Shaping a minibinder against a bacterial oxidoreductase

The target was an oxidoreductase from Pseudomonadota, or possibly one domain of it: MKRIIRVRGGRADVVADDCRLFEAGAPADVDARHIVPVALWRQWRACGGLPPAYAGVWIGAADDFDDVAEALVALPLLAVDFPSFRDGRGYSVAYLLRSRYGYTGELRAVGDVLRDQLFYMHRCGFDAFDVRAGKDIHDALLGLATYTVRYQGAVDDPVPLFRKRSADSSNPDGEH

The starting design was a helical minibinder of 68 residues: MTKEERRRELLSDAFEEMLKALNEDDIEKMRKFKDMIGEFKKEVEKMPDYRVIFLMMFEDIEEAVENE

Co-folded model of the target and the binder:
């Protein structure tokens, strides 16, 4: 059973999740566990041919989605694909979904996702992480769990993962 | 390689190195990045897809160097 990291209520946990990316094909090839690419989803939607069941939609680093953003944010699961851990574009996608479009569902980082990115991914709006295959997911959780431990069991309340930018902190600590 | 592809590679390389410096708490490397923030901002303005993550990292680098 594939496992992912999911953050809820400021707590990060490893949970079972067998959703998988759909790469290419027709709507008939899609099942309830598939996360379908936004480019295909857009085409299918325009023709009234959405699959009867699917888990969500994924957005690639180069994908445009502004024209369908209102329909996307109605979905319970959106994913953003990181083709390389060095690719910085997915952070902007997450930020736009949360800030401009008000997305409140699960926002999952997929693809080349490593422990060292999770802190910044979460700050940009990701709350689920499908860590790259072959990596120790419990080691990756410790990266996020650092802020969880500091919030839940630390002697002081350390700099949290959701900390506001202190350089601009005339009154941002009351927000987010 | 186009100018845009070259810029993306430059920013991707910078992102990786800044991320490493921040995760390792490498203050000396962060000082070097702080001196280069103006140059990186010019490149980031030409590739807004990277703006969010770079602005966050710039702020964290400035804070880390200031508070050492």
């Amino acid at each position: 059973m594939k496992r992912i990291i999911r953050v809820r209520g400021g707590r990060a946990d490893v949970v079972a999740d067998d959703c998988r990316l759909f790469e290419a094909g027709a709507p008939a090839d899609v099942d309830a566990r598939h996360i379908v690419p936004v480019a295909l989803w857009r085409q299918w939607r325009a023709c009234g041919g959405l699959p009867p069941a699917y888990a969500g939609v994924w957005i690639g680093a180069a994908d445009d989605f502004d024209d369908v953003a209102e329909a996307l944010v109605a979905l319970p699961l959106l994913a953003v694909d990181f083709p390389s851990f060095r690719d910085g574009r997915g952070y902007s996608v997450a930020y736009l979904l949360r800030s401009r479009y008000g997305y409140t569902g699960e926002l999952r980082a997929v693809g080349d996702v490593l422990r060292d990115q999770l802190f910044y991914m979460h700050r940009c709006g990701f709350d689920a992480f499908d860590v790259r295959a072959g990596k120790d997911i419990h080691d990756a959780l410790l990266g996020l769990a650092t802020y969880t431990v500091r919030y839940q069991g630390a002697v002081d309340d350390p700099v949290p993962l959701f900390r506001k930018r202190s350089a601009d902190s005339s009154n941002p600590d009351g927000e987010h | 390689m186009t100018k845009e592809e070259r810029r993306r590679e430059l920013l991707s390389d910078a992102f990786e190195e800044m991320l490493k410096a921040l995760n390792e708490d490498d203050i000396e490397k962060m000082r070097k990045f702080k001196d280069m923030i103006g140059e990186f901002k010019k490149e980031v303005e030409k590739m807004p897809d990277y703006r969010v993550i770079f602005l966050m990292m710039f702020e964290d680098i400035e804070e880390a160097v200031e508070n050492e």

The site comprised a target loop, Phe85 to Gly88, and nearby helical residues including Arg89, Tyr91, Ser92, Asp116 and Tyr120. The binder met it with helices 1 and 3. All structures and binding effects here were computed rather than measured, and they may be mistaken. Each candidate was compared with the working design, the best one up to that point.

The first candidate was Glu59Leu, in binder helix 3, where the glutamate had no steady target contact. The predicted effect was strongly negative. The leucine packed on target Leu161, the pose shifted, and binder Leu19 gained contact with target Gln117. An exposed hydrophobic side chain may have encouraged a poorer placement, though these contacts did not explain the loss.

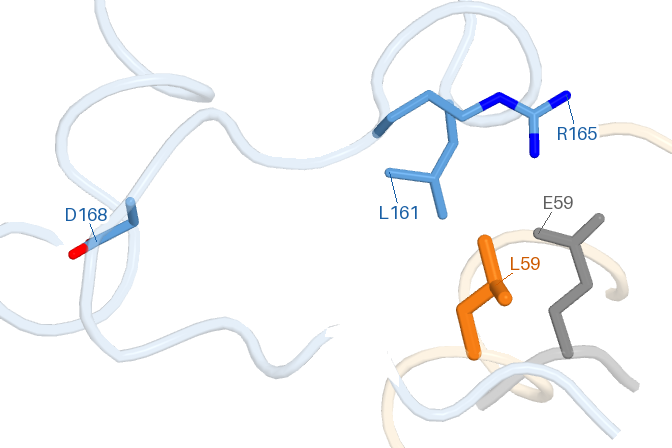
Glu59Leu near target Leu161, Arg165 and Asp168, with the old side chain gray, the new one orange and target residues blue. Here and below, any dashes link polar atoms that lie close in one sampled model; the discussion ignores those that don't recur across predictions.

Phe15Trp changed a helix 1 residue that lay against target Arg86 and Tyr91. Predicted binding was much weaker. Tryptophan kept both contacts and hydrogen-bonded to the target's Phe85 backbone, but binder Glu9 lost its salt bridge to Arg86, and binder Asn23 and Tyr50 lost hydrogen bonds to the target backbone. The larger ring probably crowded the interface.

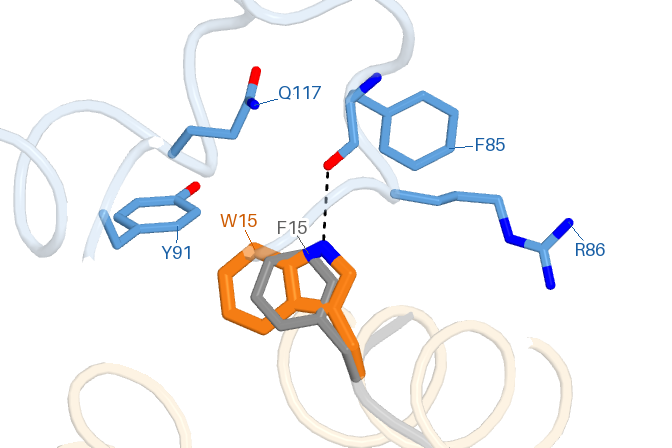
Phe15Trp with target Phe85, Arg86, Tyr91 and Gln117, the old binder overlaid on the new pose.

In helix 3, Tyr50His replaced a tyrosine that packed on target Gly88 and Arg89 and hydrogen-bonded to the Gly88 backbone. The mutation was predicted to be helpful and entered the working design. Histidine kept the packing in a shifted pose, without the hydrogen bond. That bond was evidently dispensable, and a smaller ring may have sat more easily against the loop.

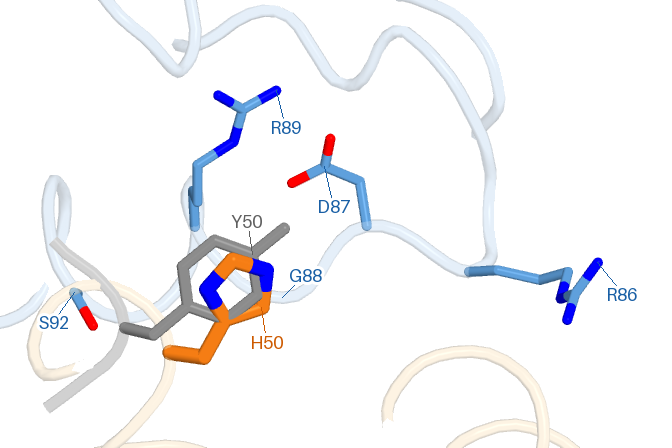
Tyr50His beside target Arg86, Asp87, Gly88, Arg89 and Ser92.

Met57Ala shortened a helix 3 side chain that rested on target Tyr120. By the model, this candidate was far less likely to bind. No reliable pose emerged, so new contacts could not be read. Methionine can mold itself to an aromatic ring, and alanine was presumably too short to cover it.

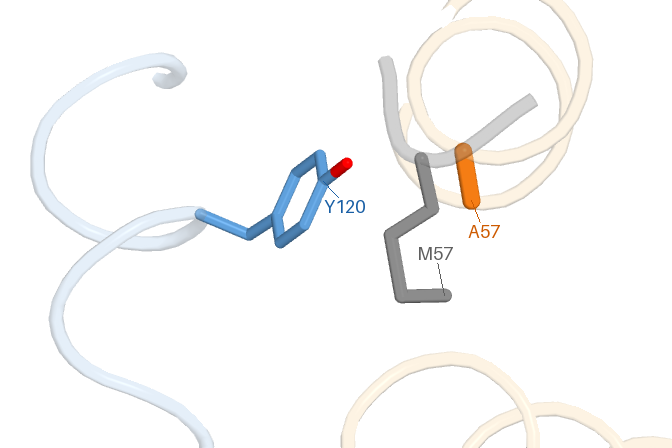
Met57Ala and target Tyr120.

Leu19Ser came next, at a helix 1 position that touched target Asp116, Gln117 and Tyr120. It was predicted to be very harmful. Serine formed a hydrogen bond to Gln117 but gave up the packing. The pose moved, separating binder Glu9 from target Arg86 and binder Ile53 from target Gly88. A small polar group apparently could not replace leucine's nonpolar bulk.

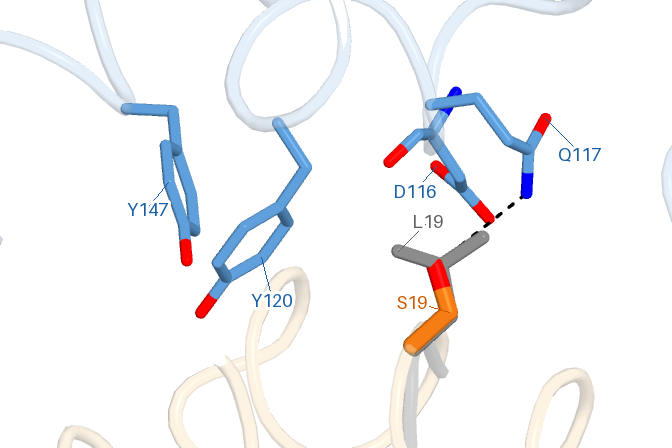
Leu19Ser among target Asp116, Gln117, Tyr120 and Tyr147.

Leu19Val put a shorter, branched side chain against the same three target residues. The predicted effect was strongly negative. Valine reached only Asp116, which suggested that being hydrophobic was not enough: the side chain also needed the length to reach Tyr120 and Gln117.

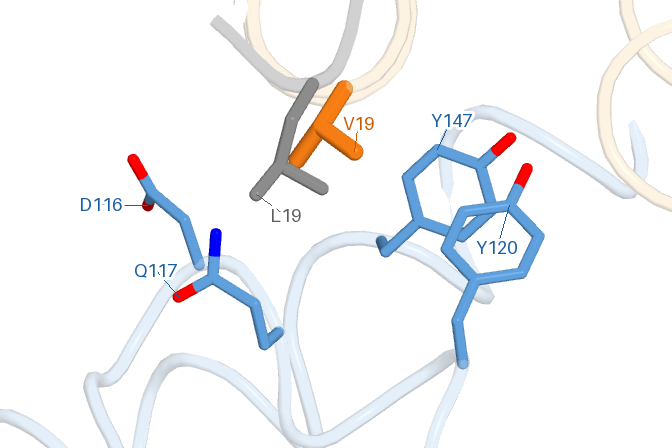
Leu19Val with target Asp116, Gln117, Tyr120 and Tyr147.

Glu59Leu was then tried on the design carrying His50, where the glutamate still had no consistent partner. Predicted binding was far weaker, and this time the model could not place the binder with confidence. The contacts offered no explanation, but two poor results suggested that this position did not suit leucine.

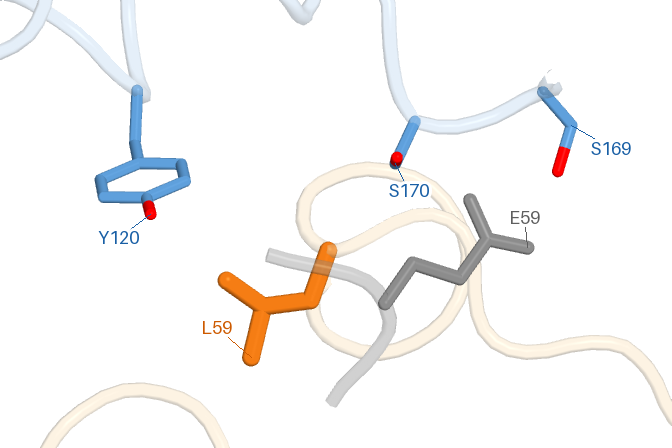
Glu59Leu near target Tyr120, Ser169 and Ser170, the variant overlaid on the earlier design's pose.

Asn23Tyr altered the end of helix 1. The asparagine packed on target Asp116 and hydrogen-bonded to its backbone, and bonded to target Tyr147 through both side chain and backbone. The predicted effect was about neutral, so the working design stood. In a shifted pose, tyrosine hydrogen-bonded to target Arg115, packed on Arg115, Asp116 and Tyr147, and kept the backbone bond to Tyr147. The new contacts seemingly just balanced those lost.

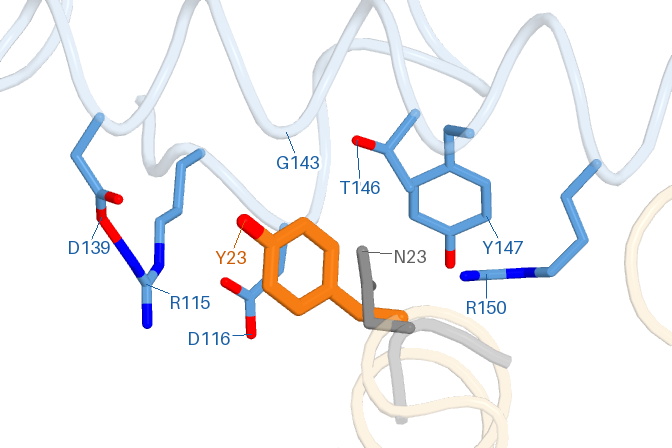
Asn23Tyr with target Arg115, Asp116, Tyr147 and Arg150 among the surrounding residues.

Asn23Ser tested a smaller residue in that network with target Asp116 and Tyr147. It was predicted to be harmless but no help, and was not kept. Serine hydrogen-bonded to Asp116, packed on both residues and retained the backbone bond. The position appeared to accept uncharged hydrogen-bonding side chains of very different sizes.

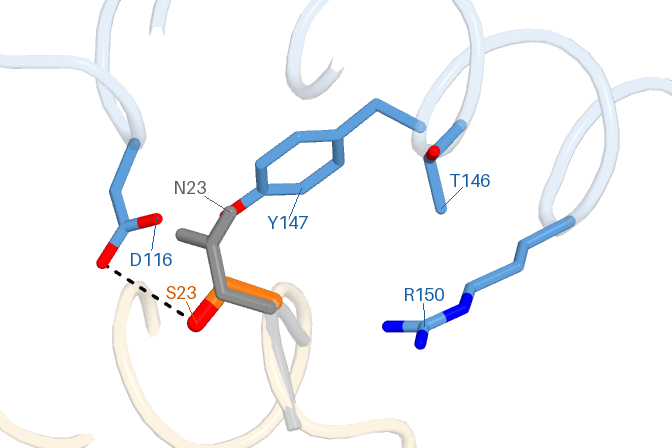
Asn23Ser beside target Asp116, Thr146, Tyr147 and Arg150.

With Leu19Asn, a polar residue of similar size replaced the leucine lying on target Asp116, Gln117 and Tyr120. The model made this candidate much less likely to bind. Asparagine only grazed the three, probably because an amide, which prefers water or hydrogen-bond partners, is a poor substitute for hydrocarbon packing.

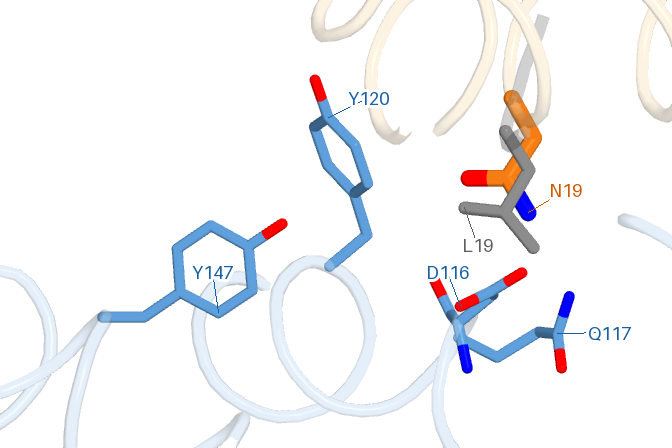
Leu19Asn facing target Asp116, Gln117, Tyr120 and Tyr147.

Leu19Met offered those same target residues a flexible, unbranched side chain. Predicted binding was essentially unchanged, and leucine stayed. Methionine preserved all three contacts, although binder Glu9 and Ser12 lost theirs with target Arg86. Together, the four substitutions implied that position 19 needed both length and nonpolar character.

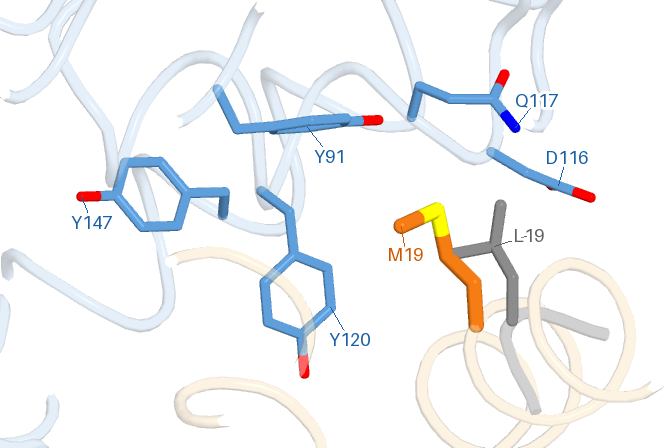
Leu19Met amid target Tyr91, Asp116, Gln117, Tyr120 and Tyr147.

Ser12Asp changed a helix 1 residue that leaned on target Arg86. The predicted effect was positive, and the mutation was carried forward with His50. Aspartate also packed on Arg86. As the pose shifted, binder Arg8 gained a salt bridge to target Asp87, while the Glu9 bridge and Asn23's backbone bond to Tyr147 were lost. Negative charge near an arginine plausibly helped, although Asp12 formed no salt bridge itself.

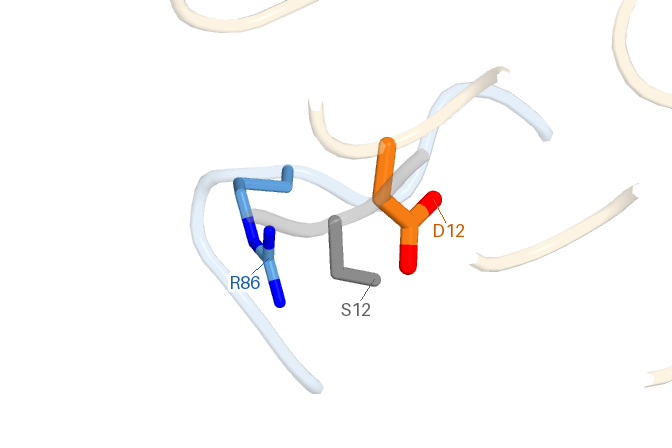
Ser12Asp next to target Arg86.

Phe15Val removed a ring that by then touched target Phe85, Arg86 and Tyr91. Predicted binding was stronger, and valine joined the working design. It contacted only Arg86, but the shifted pose restored the Glu9 bridge and let Asn23 pack on Tyr147 and regain its backbone bond, while Leu19 left Asp116. Since tryptophan had cost those same two binder residues polar contacts, less bulk here probably let helix 1 seat better.

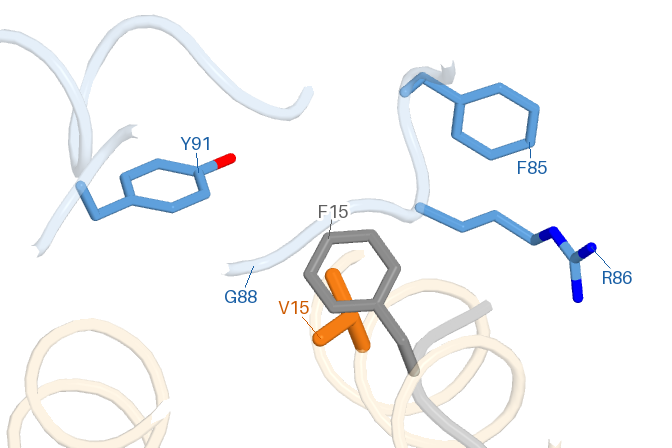
Phe15Val with target Phe85, Arg86, Gly88 and Tyr91.

Asn23Glu placed a charge where the asparagine packed on and hydrogen-bonded to target Asp116 and Tyr147. This was predicted to be harmful. Glutamate made a salt bridge to target Arg115 and backbone bonds to Tyr147 and Arg150, but sat close to the negative Asp116. The pose shifted, and despite some added packing elsewhere, binder Val52 lost its backbone bond to target Ser92. Repulsion was a likely cause, since uncharged tyrosine and serine had been tolerated.

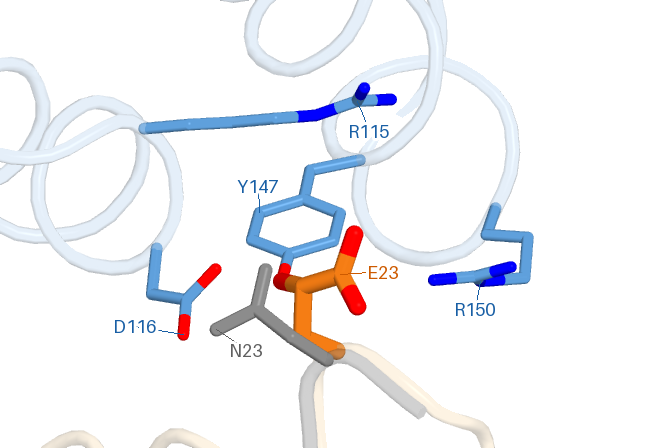
Asn23Glu among target Arg115, Asp116, Tyr147 and Arg150.

Asp49Glu lengthened a helix 3 residue that packed on target Arg89 and bonded through its backbone to target Ser92. The predicted effect was negligible, and aspartate was retained. Both contacts survived, though binder His50 lost touch with target Gly88. Keeping the charge and the backbone bond probably left little to change.

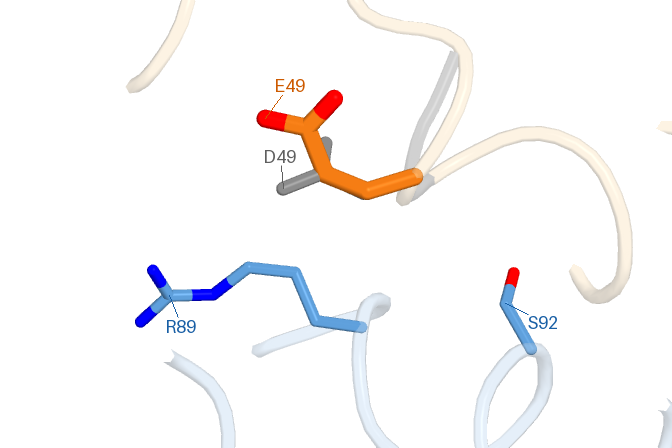
Asp49Glu beside target Arg89 and Ser92.

Glu16Gln neutralized a helix 1 residue resting on target Phe85 and Arg86. By the model, the candidate was far less likely to bind. Glutamine kept that packing and added hydrogen bonds to the target's Phe85 backbone and Gln117. However, the pose shifted, binder Arg8 and Glu9 lost their salt bridges, Val15 left Arg86, and Asp12 approached the like-charged target Asp87. The glutamate's charge may have helped hold the helix in register around Arg86.

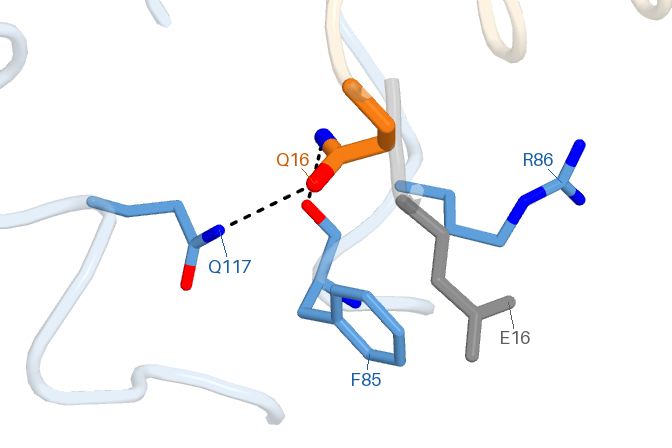
Glu16Gln with target Phe85, Arg86 and Gln117.

The best design overall carried Ser12Asp + Phe15Val + Tyr50His. Its predicted binding was much stronger than that of the starting design, and its interface was modelled with confidence: MTKEERRRELLDDAVEEMLKALNEDDIEKMRKFKDMIGEFKKEVEKMPDHRVIFLMMFEDIEEAVENE

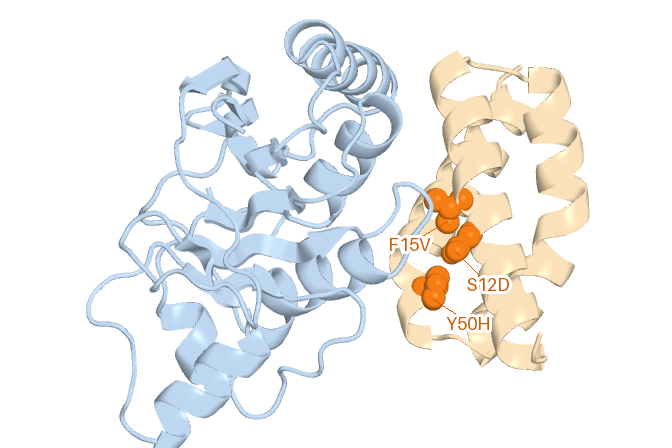
The final complex, with the target pale blue, the binder pale orange and the changed side chains as orange spheres.

The predictions favored two main features. One was nonpolar cover for target Tyr120, supplied by binder Leu19, Leu22, Ile53, Met56 and Met57. Position 19 needed leucine or methionine, and position 57 did not tolerate alanine. The other was an acidic face around target Arg86, formed by binder Glu9, Asp12, Asp13 and Glu16, with binder Arg8 pairing with target Asp87. Beside the target loop, smaller residues were preferred: valine at 15 and histidine at 50.

At the edges, binder position 23 suited an uncharged hydrogen-bonding side chain, and position 49 accepted either acid. In the final model, binder Glu59 and Asp60 paired with target Arg123, and binder Asp25 with target Arg150. The predictions argued against tryptophan at 15, short or polar residues at 19, negative charge at 23, leucine at 59 and neutralizing Glu16. A new hydrogen bond did not make up for lost packing or salt bridges in any of the candidates predicted to bind far more weakly.